# Side-chain swaps in a minibinder against a glutathione transferase

The target is a glutathione transferase from Pseudomonadota.

Target sequence: MMIVHDSNRGPYPARVRIALAELDLQDNVRFVEVNLRTGAHKRPEFLEKNYSGTLPVLELADGTFLAECTAITEYLDHLGGQPRLTGISARERGMIHMMNKRAEIEFMDPISVYFHHATPGLGPDVELYQNPEWASGCAIRRCVARAISTRSFRRGLISPARRSRWRT

Starting binder sequence: SLFQDVSEILEERAGEDPEAIAEAALARMLEKARRNPKLARHVFDFLKPFVVDEEALEELRERFEEIEKRA

Backbone model:
């Protein structure tokens, strides 16, 4: 039985949960909660699993630990021998990995920086230094926070045409 | 995948106003959840740490719960 060490309080753990759902692998793993607010991910016992002190971490049946969402997704996608998410040909794999890296650098990481530096984040016992002026300077991060707050997004209506195409 | 969709938006809309890019990326995430309602809770969990306004967060949760019920 594989074990996912994660928390349901961050976008990086959600990436692996989304991958598991798309691959129909939710029943192949057990989840173990790591309390980010107490700093459990920064303590020696967790650092033995992932020296970077980050979530999520996939524990394989043989006790190997695999960190990083892209690496975990690659592993999960190949368990059945027929990858559905990460590509087959050299071209497909190269393009998909480039696209994932761009989304991580240009979208996810700025949002994470904003969360940790310009909001209470994980609380004062974990957020030991915050620079909100610097973090608020990232335009995409500020725009994501504002867009989520709009009534249009929260009601889930973008346009009738786009809604109709995604219900097949 | 979700991140492939986000990457396509970033490339297609390069040079556009960052607000428009952010809105398009978030709309795509909602669209993906509607196509596959079993993803709805996980997409919500992805977004929720970024919502500061408690009223906005509650409304967002209600929208994703409605989508999830379609699963």
């Amino acid at each position: 039985m594989m074990i996912v060490h994660d928390s349901n309080r961050g976008p990086y753990p959600a990436r692996v949960r989304i991958a598991l759902a798309e691959l129909d692998l939710q029943d192949n793993v057990r989840f173990v909660e790591v309390n980010l607010r107490t700093g459990a991910h920064k303590r020696p016992e967790f650092l033995e699993k992932n020296y970077s002190g980050t979530l999520p971490v996939l524990e394989l049946a043989d006790g190997t630990f695999l960190a990083e969402c892209t690496a975990i997704t690659e592993y999960l996608d190949h368990l059945g021998g027929q990858p559905r998410l990460t590509g087959i040909s050299a071209r497909e794999r190269g393009m998909i990995h480039m696209m994932n890296k761009r989304a991580e650098i240009e979208f996810m990481d700025p949002i994470s920086v904003y969360f940790h530096h310009a909001t209470p984040g994980l609380g004062p016992d974990v957020e030991l230094y915050q620079n909100p002026e610097w973090a608020s300077g990232c335009a995409i991060r500020r725009c994501v926070a504002r867009a989520i707050s709009t009534r249009s997004f929260r009601r889930g209506l973008i346009s009738p045409a786009r809604r109709s195409r995604w219900r097949t | 995948s979700l991140f492939q969709d986000v990457s396509e938006i970033l490339e297609e809309r390069a040079g556009e106003d960052p607000e428009a890019i952010a809105e398009a990326a978030l709309a795509r995430m909602l669209e993906k959840a509607r196509r596959n309602p079993k993803l709805a809770r996980h997409v919500f969990d992805f977004l929720k740490p970024f919502v500061v306004d408690e009223e906005a967060l509650e409304e967002l949760r209600e929208r994703f719960e409605e989508i999830e019920k379609r699963a």

All structures and binding outcomes here are computed predictions, not experimental measurements.

## 1. E31V + R34T + A56Y

In the binder's second helix, Glu31 has no lasting target contact and Arg34 lies near the like-charged target Arg163. Binder Ala56, in the fourth helix, touches target Arg154. The mutant ranks level with the starting design, which remains the baseline. Thr34 removes the like-charge pairing, and Tyr56 spreads over target Ser149, Phe153 and Arg154. Binder Phe46 and Phe50 lose contacts, however, which may offset any gain.

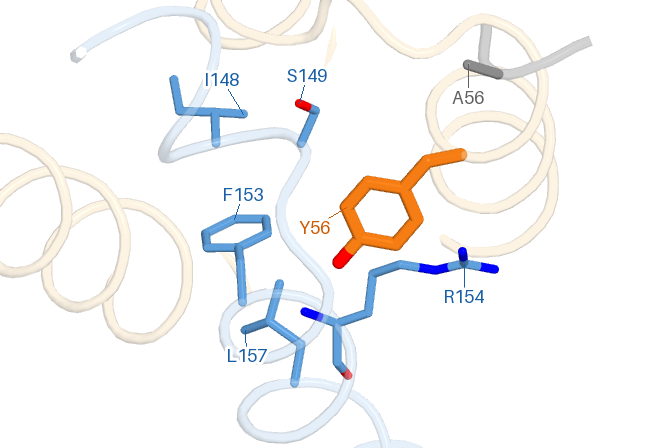
A56Y beside target Ser149, Phe153 and Arg154, with the old side chain gray, the new one orange and target residues blue. Here and below, any dashes link polar atoms that lie close in one sampled model; the discussion ignores those that don't recur across predictions.

## 2. E59I

Binder Glu59, in the fourth helix, forms a salt bridge with target Arg154. Replacing it is predicted to be harmless but no help, so the baseline stays. The binder shifts, and Ile59 rests against target Leu157 and Ile158. Nonpolar contact apparently compensates for the lost ion pair.

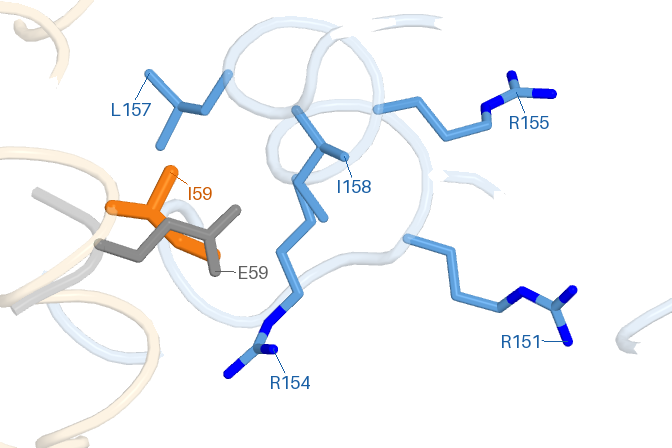
E59I with target Arg154, Leu157 and Ile158.

## 3. K38V

Lys38, in the binder's third helix, lies against target Ala21, hydrogen-bonds to its backbone and pairs with target Asp24. The mutant ranks about the same and is not kept. Val38 only grazes target Ala21 and Gln26. The lysine's polar bonds seem dispensable, perhaps because water competes for the same partners.

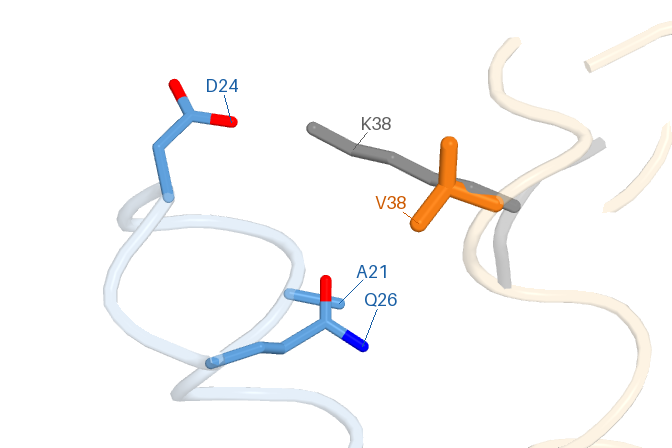
K38V with target Ala21, Asp24 and Gln26.

## 4. K38Y + L39V + R63K

Binder Lys38 engages target Ala21 and Asp24, while its neighbor Leu39 touches target Ile18 and Glu22. Arg63, in the binder's fourth helix, has no regular partner. This combination ranks worse and is dropped. The model cannot place it reliably, so there are no new contacts to interpret. Shortening Leu39 might loosen the fit, but no swap can be singled out.

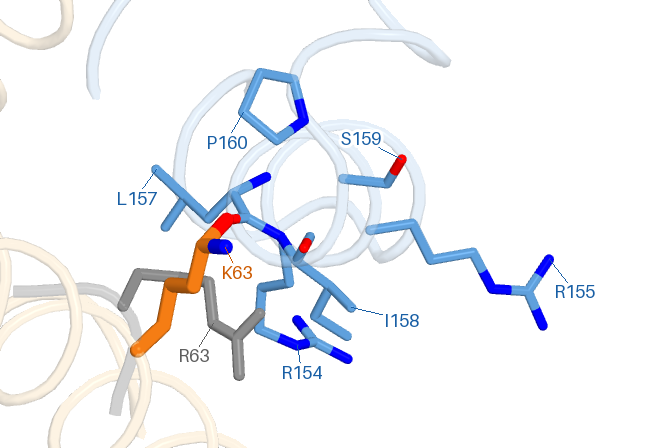
R63K near target Arg154, Leu157 and Ile158.

## 5. F3M

Phe3, in the binder's first helix, sits among target Arg15, Asn100, Ala103, Glu104 and Met108. By the model, the mutant is far more likely to bind, and it becomes the baseline.

Met3 keeps these neighbors except Glu104, and the binder settles into a new position. Binder Leu2 now reaches target Arg15 and Ile18, while some second-helix contacts are lost. A flexible, unbranched side chain probably fits this site better than a rigid ring, letting the helix seat more favorably.

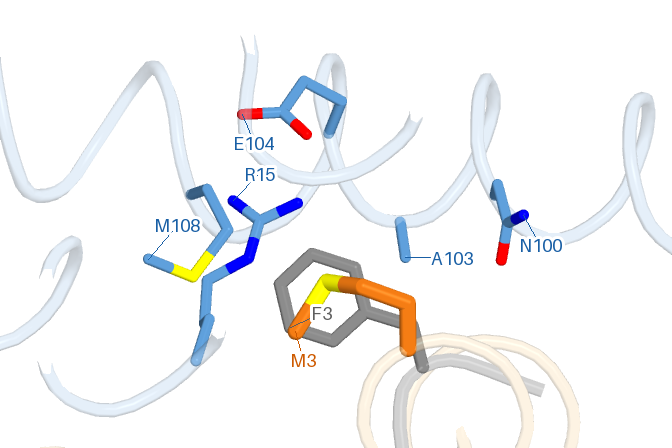
F3M among target Arg15, Asn100, Ala103, Glu104 and Met108.

## 6. L2M + E23G + E55G

Binder Leu2 touches target Arg15 and Ile18. In the binder's second helix, Glu23 brushes target Ser152, and in its fourth, Glu55 has no stable contact. Together the swaps are predicted to be harmful and are discarded. Met2 retains the leucine's partners, Gly23 skims target Ala147, and Gly55 stays unengaged. The contacts explain little, but glycine favors flexibility and may weaken both helices.

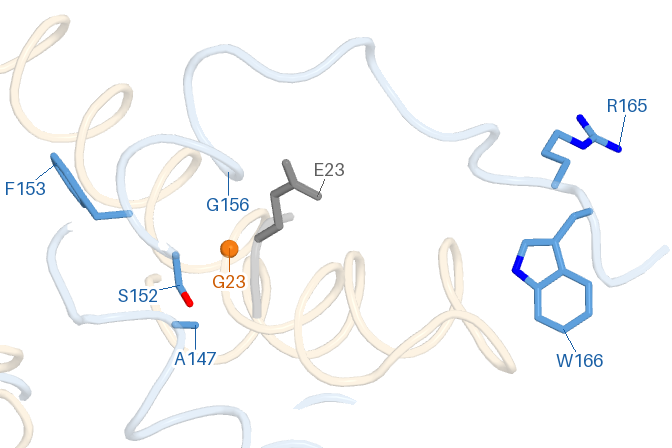
E23G near target Ala147, Ser152 and Phe153.

## 7. E16D

Glu16 lies in the loop between the binder's first two helices and has no persistent target contact. The ranking is essentially unchanged, and the baseline stands. Asp16 is equally unengaged, as might be expected when the same charge stays away from the interface.

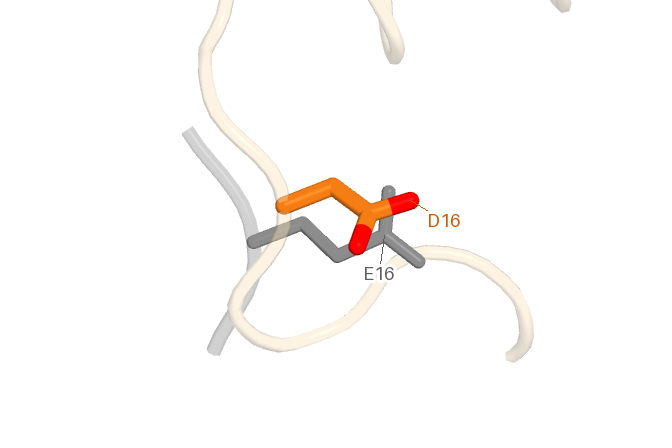
E16D, with no target residue close enough to draw.

## 8. L26P + K32E + E59L

In the binder's second helix, Leu26 touches target Ile148 and Lys32 forms a salt bridge with target Glu22. Binder Glu59 currently lies against target Ile158. The mutant ranks far worse and is set aside.

The binder moves, with Pro26 meeting target Phe153 and Leu59 meeting target Leu157. Glu32 now faces the like charge of target Glu22. That repulsion is a plausible cause, as is a mid-helix proline, which cannot donate a backbone hydrogen bond. Their effects are not separated here.

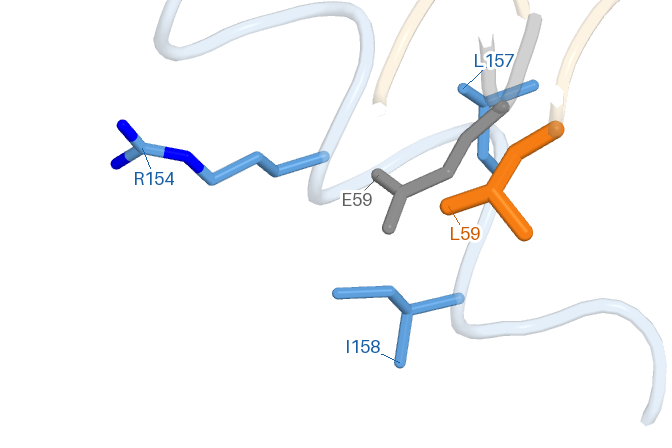
E59L with target Arg154, Leu157 and Ile158.

## 9. S1H + L39F + F50W

The binder's terminal Ser1 lightly contacts target Glu22, Leu85 and Asn100. In its third helix, Leu39 meets target Ile18, Ala21 and Glu22, and Phe50 meets target Phe107, Ile111 and Val144. The model finds this mutant far less likely to bind, so the baseline holds. No dependable bound arrangement emerges. Every swap adds bulk, which suggests crowding, though where is uncertain.

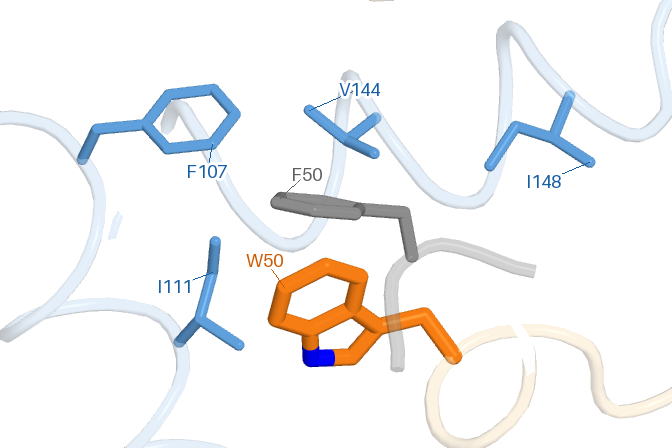
F50W laid onto the baseline's pose, with target Phe107, Ile111, Val144 and Ile148.

## 10. E11Q

Glu11, in the binder's first helix, makes no sustained contact with the target. The swap is predicted to be neutral and is not carried forward. Gln11 just reaches target Arg102, and the charge at this peripheral position seems to matter little.

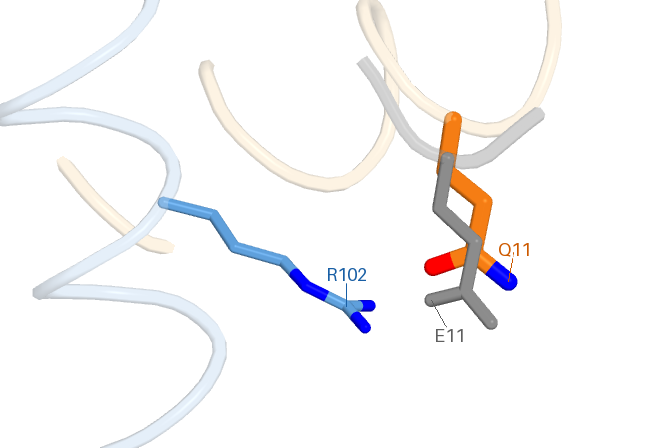
E11Q beside target Arg102.

## 11. A22M + V43I + D53T

Binder Ala22, in the second helix, touches target Val144, and binder Val43, in the third, touches target Ile18. Asp53, in the binder's following loop, rests on target Ser149. This mutant ranks better, and all three swaps enter the baseline.

Met22 extends across target Phe107, Val144, Ala147 and Ile148. Ile43 stays on target Ile18, while Thr53 has only a glancing contact with target Thr150. Fuller coverage of a hydrophobic patch by methionine is an attractive explanation, although that swap is never tested alone.

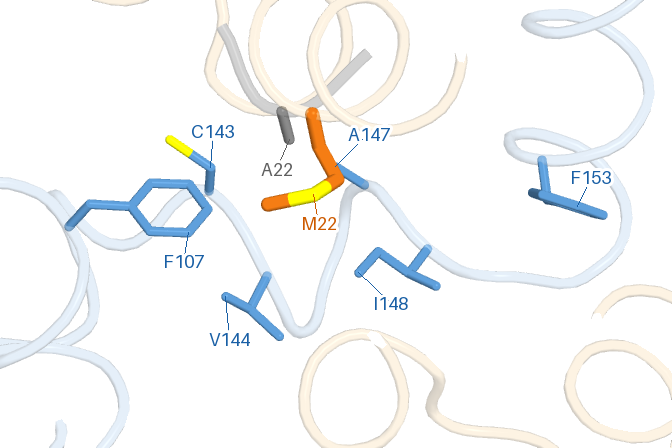
A22M with target Phe107, Val144, Ala147 and Ile148.

## 12. E16D

The loop swap recurs on the new baseline, where binder Glu16 still has no target partner. Again it is predicted to be harmless without helping, and it is left out. Asp16 gains no contact, and the small rearrangements along the binder's second helix appear to be of little consequence.

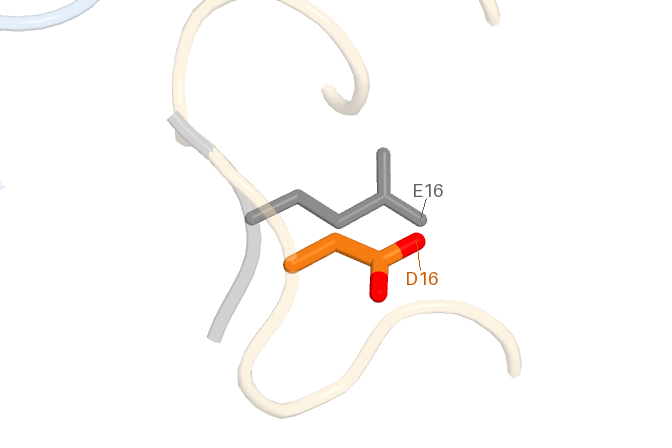
E16D, with no target residue within drawing range.

## 13. K32R

Binder Lys32 forms the second helix's salt bridge to target Glu22. The mutant is less likely to bind, by the model, and lysine stays. Arg32 preserves the bridge, but binder Leu2, Leu39 and Ile43 lose contact with target Arg15, Ala21 and Ile18, respectively. The broader guanidinium group may disturb nearby packing, so matching the charge appears insufficient.

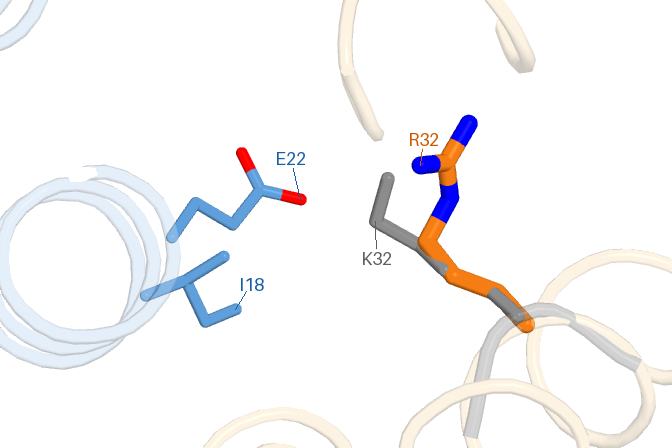
K32R with target Ile18 and Glu22.

## 14. M3S

Binder Met3 occupies the site lined by target Arg15, Asn100, Ala103 and Met108. The mutant ranks worse, and methionine is retained. Ser3 hydrogen-bonds to target Arg15 and still touches Asn100, but no longer reaches Ala103 or Met108. The new bond probably cannot repay the lost nonpolar contact. Taken with the phenylalanine result, this suggests a site that needs filling by an adaptable side chain.

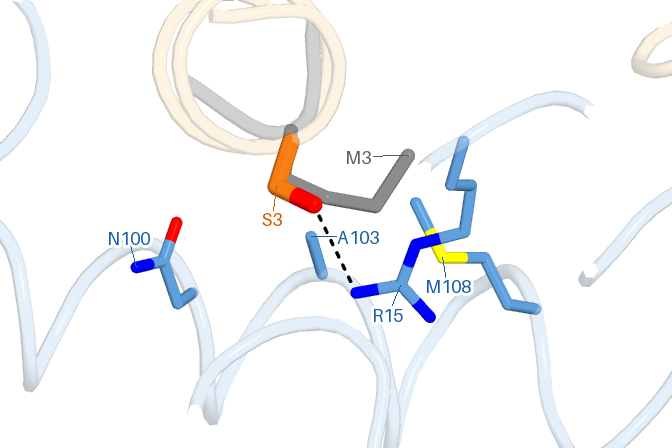
M3S among target Arg15, Asn100, Ala103 and Met108.

## 15. S7G

Ser7, in the binder's first helix, lies against target Met99 and hydrogen-bonds to its backbone. The mutant ranks on a par with the baseline and does not replace it. Gly7 makes only faint contact with target Met99 and Ala103. Binder Gln4 gains a backbone hydrogen bond to target Asn100, and binder Glu11 pairs with target Arg102, possibly making up for the missing hydroxyl.

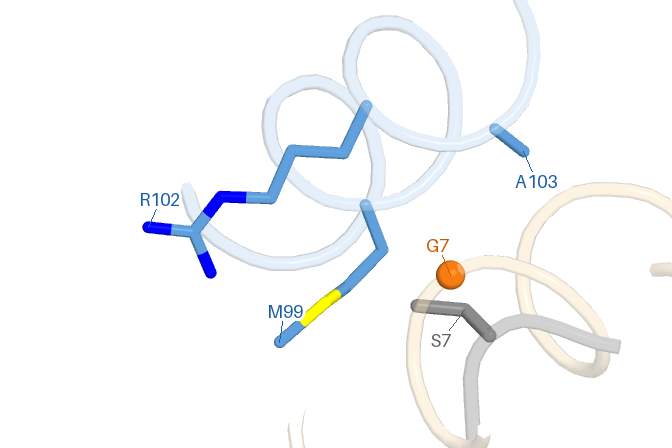
S7G with target Met99, Arg102 and Ala103.

## 16. F50W + V51T + L60F

Binder Phe50 covers target Phe107, Ile111, Val144 and Ile148. The adjacent binder loop residue Val51 also touches Ile148, and binder Leu60, in the fourth helix, meets target Phe153. The set is predicted to be very harmful and is not adopted.

The binder is displaced. Trp50 keeps only target Phe107 and Ile111, Thr51 loses its hold, and Phe60 moves to target Trp166. Larger rings and a polar threonine seem ill suited to the surface around target Ile148. Both mutants containing Trp50 rank far worse, but each carries other swaps.

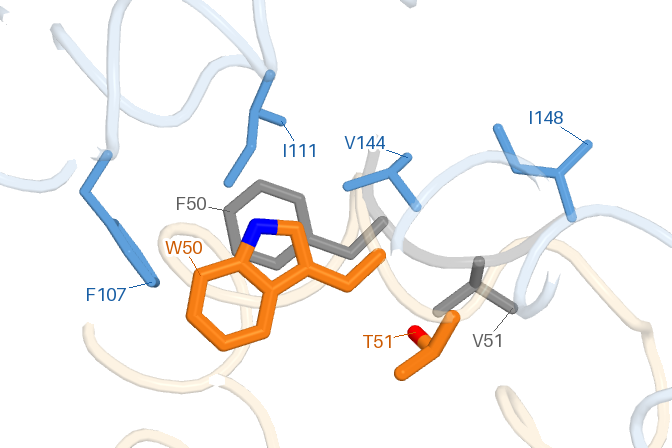
F50W + V51T with target Phe107, Ile111, Val144 and Ile148.

## 17. S7A + I43L + T53D

Binder Ser7 hydrogen-bonds to the backbone of target Met99, binder Ile43 touches target Ile18, and binder Thr53 grazes target Thr150. The combination is predicted to be helpful and becomes the baseline, returning position 53 to its original aspartate.

Ala7 touches target Met99 without the hydrogen bond, Leu43 stays on target Ile18, and Asp53 lies loosely by target Ser149 and Arg154. These contacts do not clearly explain the gain. Alanine and leucine favor helices more than the residues they replace, and aspartate may suit the nearby positive charge, but the credit cannot be divided.

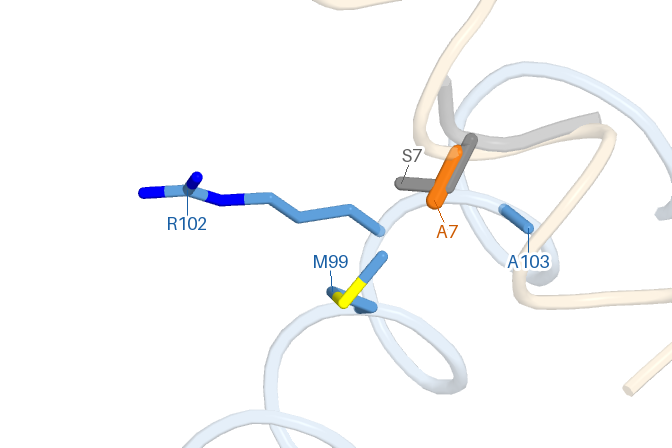
S7A with target Met99, Arg102 and Ala103.

## 18. L2H + E11Q + H42P

Binder Leu2 touches target Arg15, and binder Glu11 has no steady partner. His42, in the binder's third helix, lies against target Arg17 and Ile18. The mutant ranks worse, leaving the baseline in place.

His2 meets target Arg15 and Ile18, Gln11 brushes target Met99 and Arg102, and Pro42 keeps the histidine's partners. Yet the binder shifts, and its Lys32 loses the bridge to target Glu22. Since E11Q alone was neutral earlier, suspicion falls on His2 or on helix distortion by Pro42.

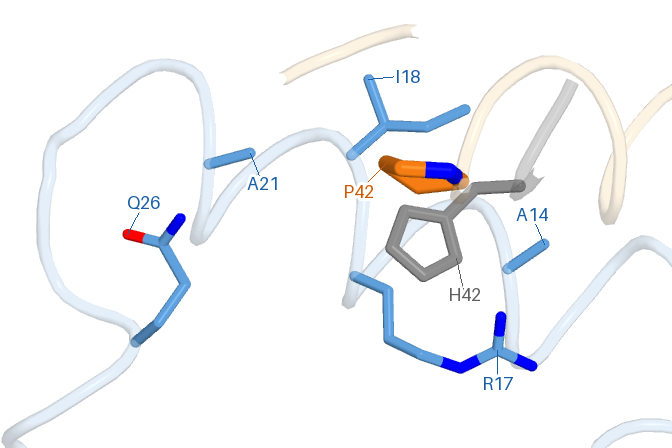
H42P with target Arg17, Ile18 and Ala21.

## What the target asks of a binder

The best design is mutant 17, which differs from the start by F3M + S7A + A22M + V43L. It ranks far better than the starting design, and its interface is predicted with confidence.

Final binder sequence: SLMQDVAEILEERAGEDPEAIMEAALARMLEKARRNPKLARHLFDFLKPFVVDEEALEELRERFEEIEKRA

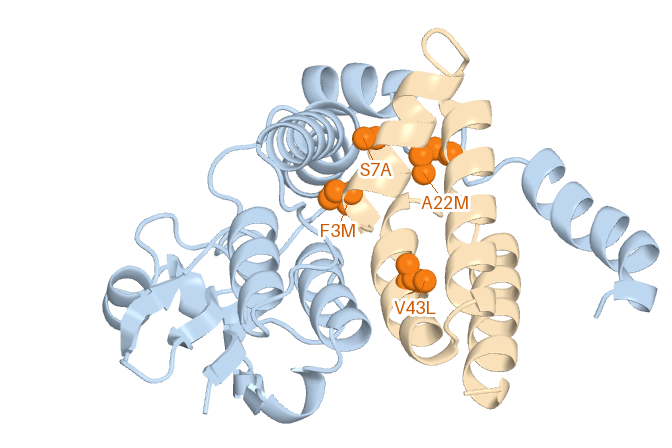
The final complex, with the target pale blue, the binder pale orange and side chains that differ from the start as orange spheres.

The predictions favor an interface carried mainly by nonpolar side chains on the binder's first three helices. The clearest preference is at binder position 3, where methionine surpasses both phenylalanine and serine in the site formed by target Arg15, Asn100, Ala103 and Met108. Nearby, a small residue at binder position 7 suffices against target Met99, with no need for a hydrogen bond.

Target Phe107 is the hub of a hydrophobic surface covered by binder Val6, Leu10, Met22, Ala25, Phe46 and Phe50, with Met22 also reaching target Ile148. Target Ile18 is served by the medium-sized aliphatic side chains of binder Leu39 and Leu43, alongside His42. Among the salt bridges, the one to target Glu22 favors lysine over arginine at binder position 32, whereas those made by binder Lys38 and Glu59 appear replaceable.

The predictions argue against shrinking binder position 3 to a small polar residue. Less directly, because the swaps come in groups, they also disfavor proline or glycine within the second to fourth helices, a negative charge facing target Glu22, larger rings at binder positions 39 and 50, and a polar replacement for binder Val51.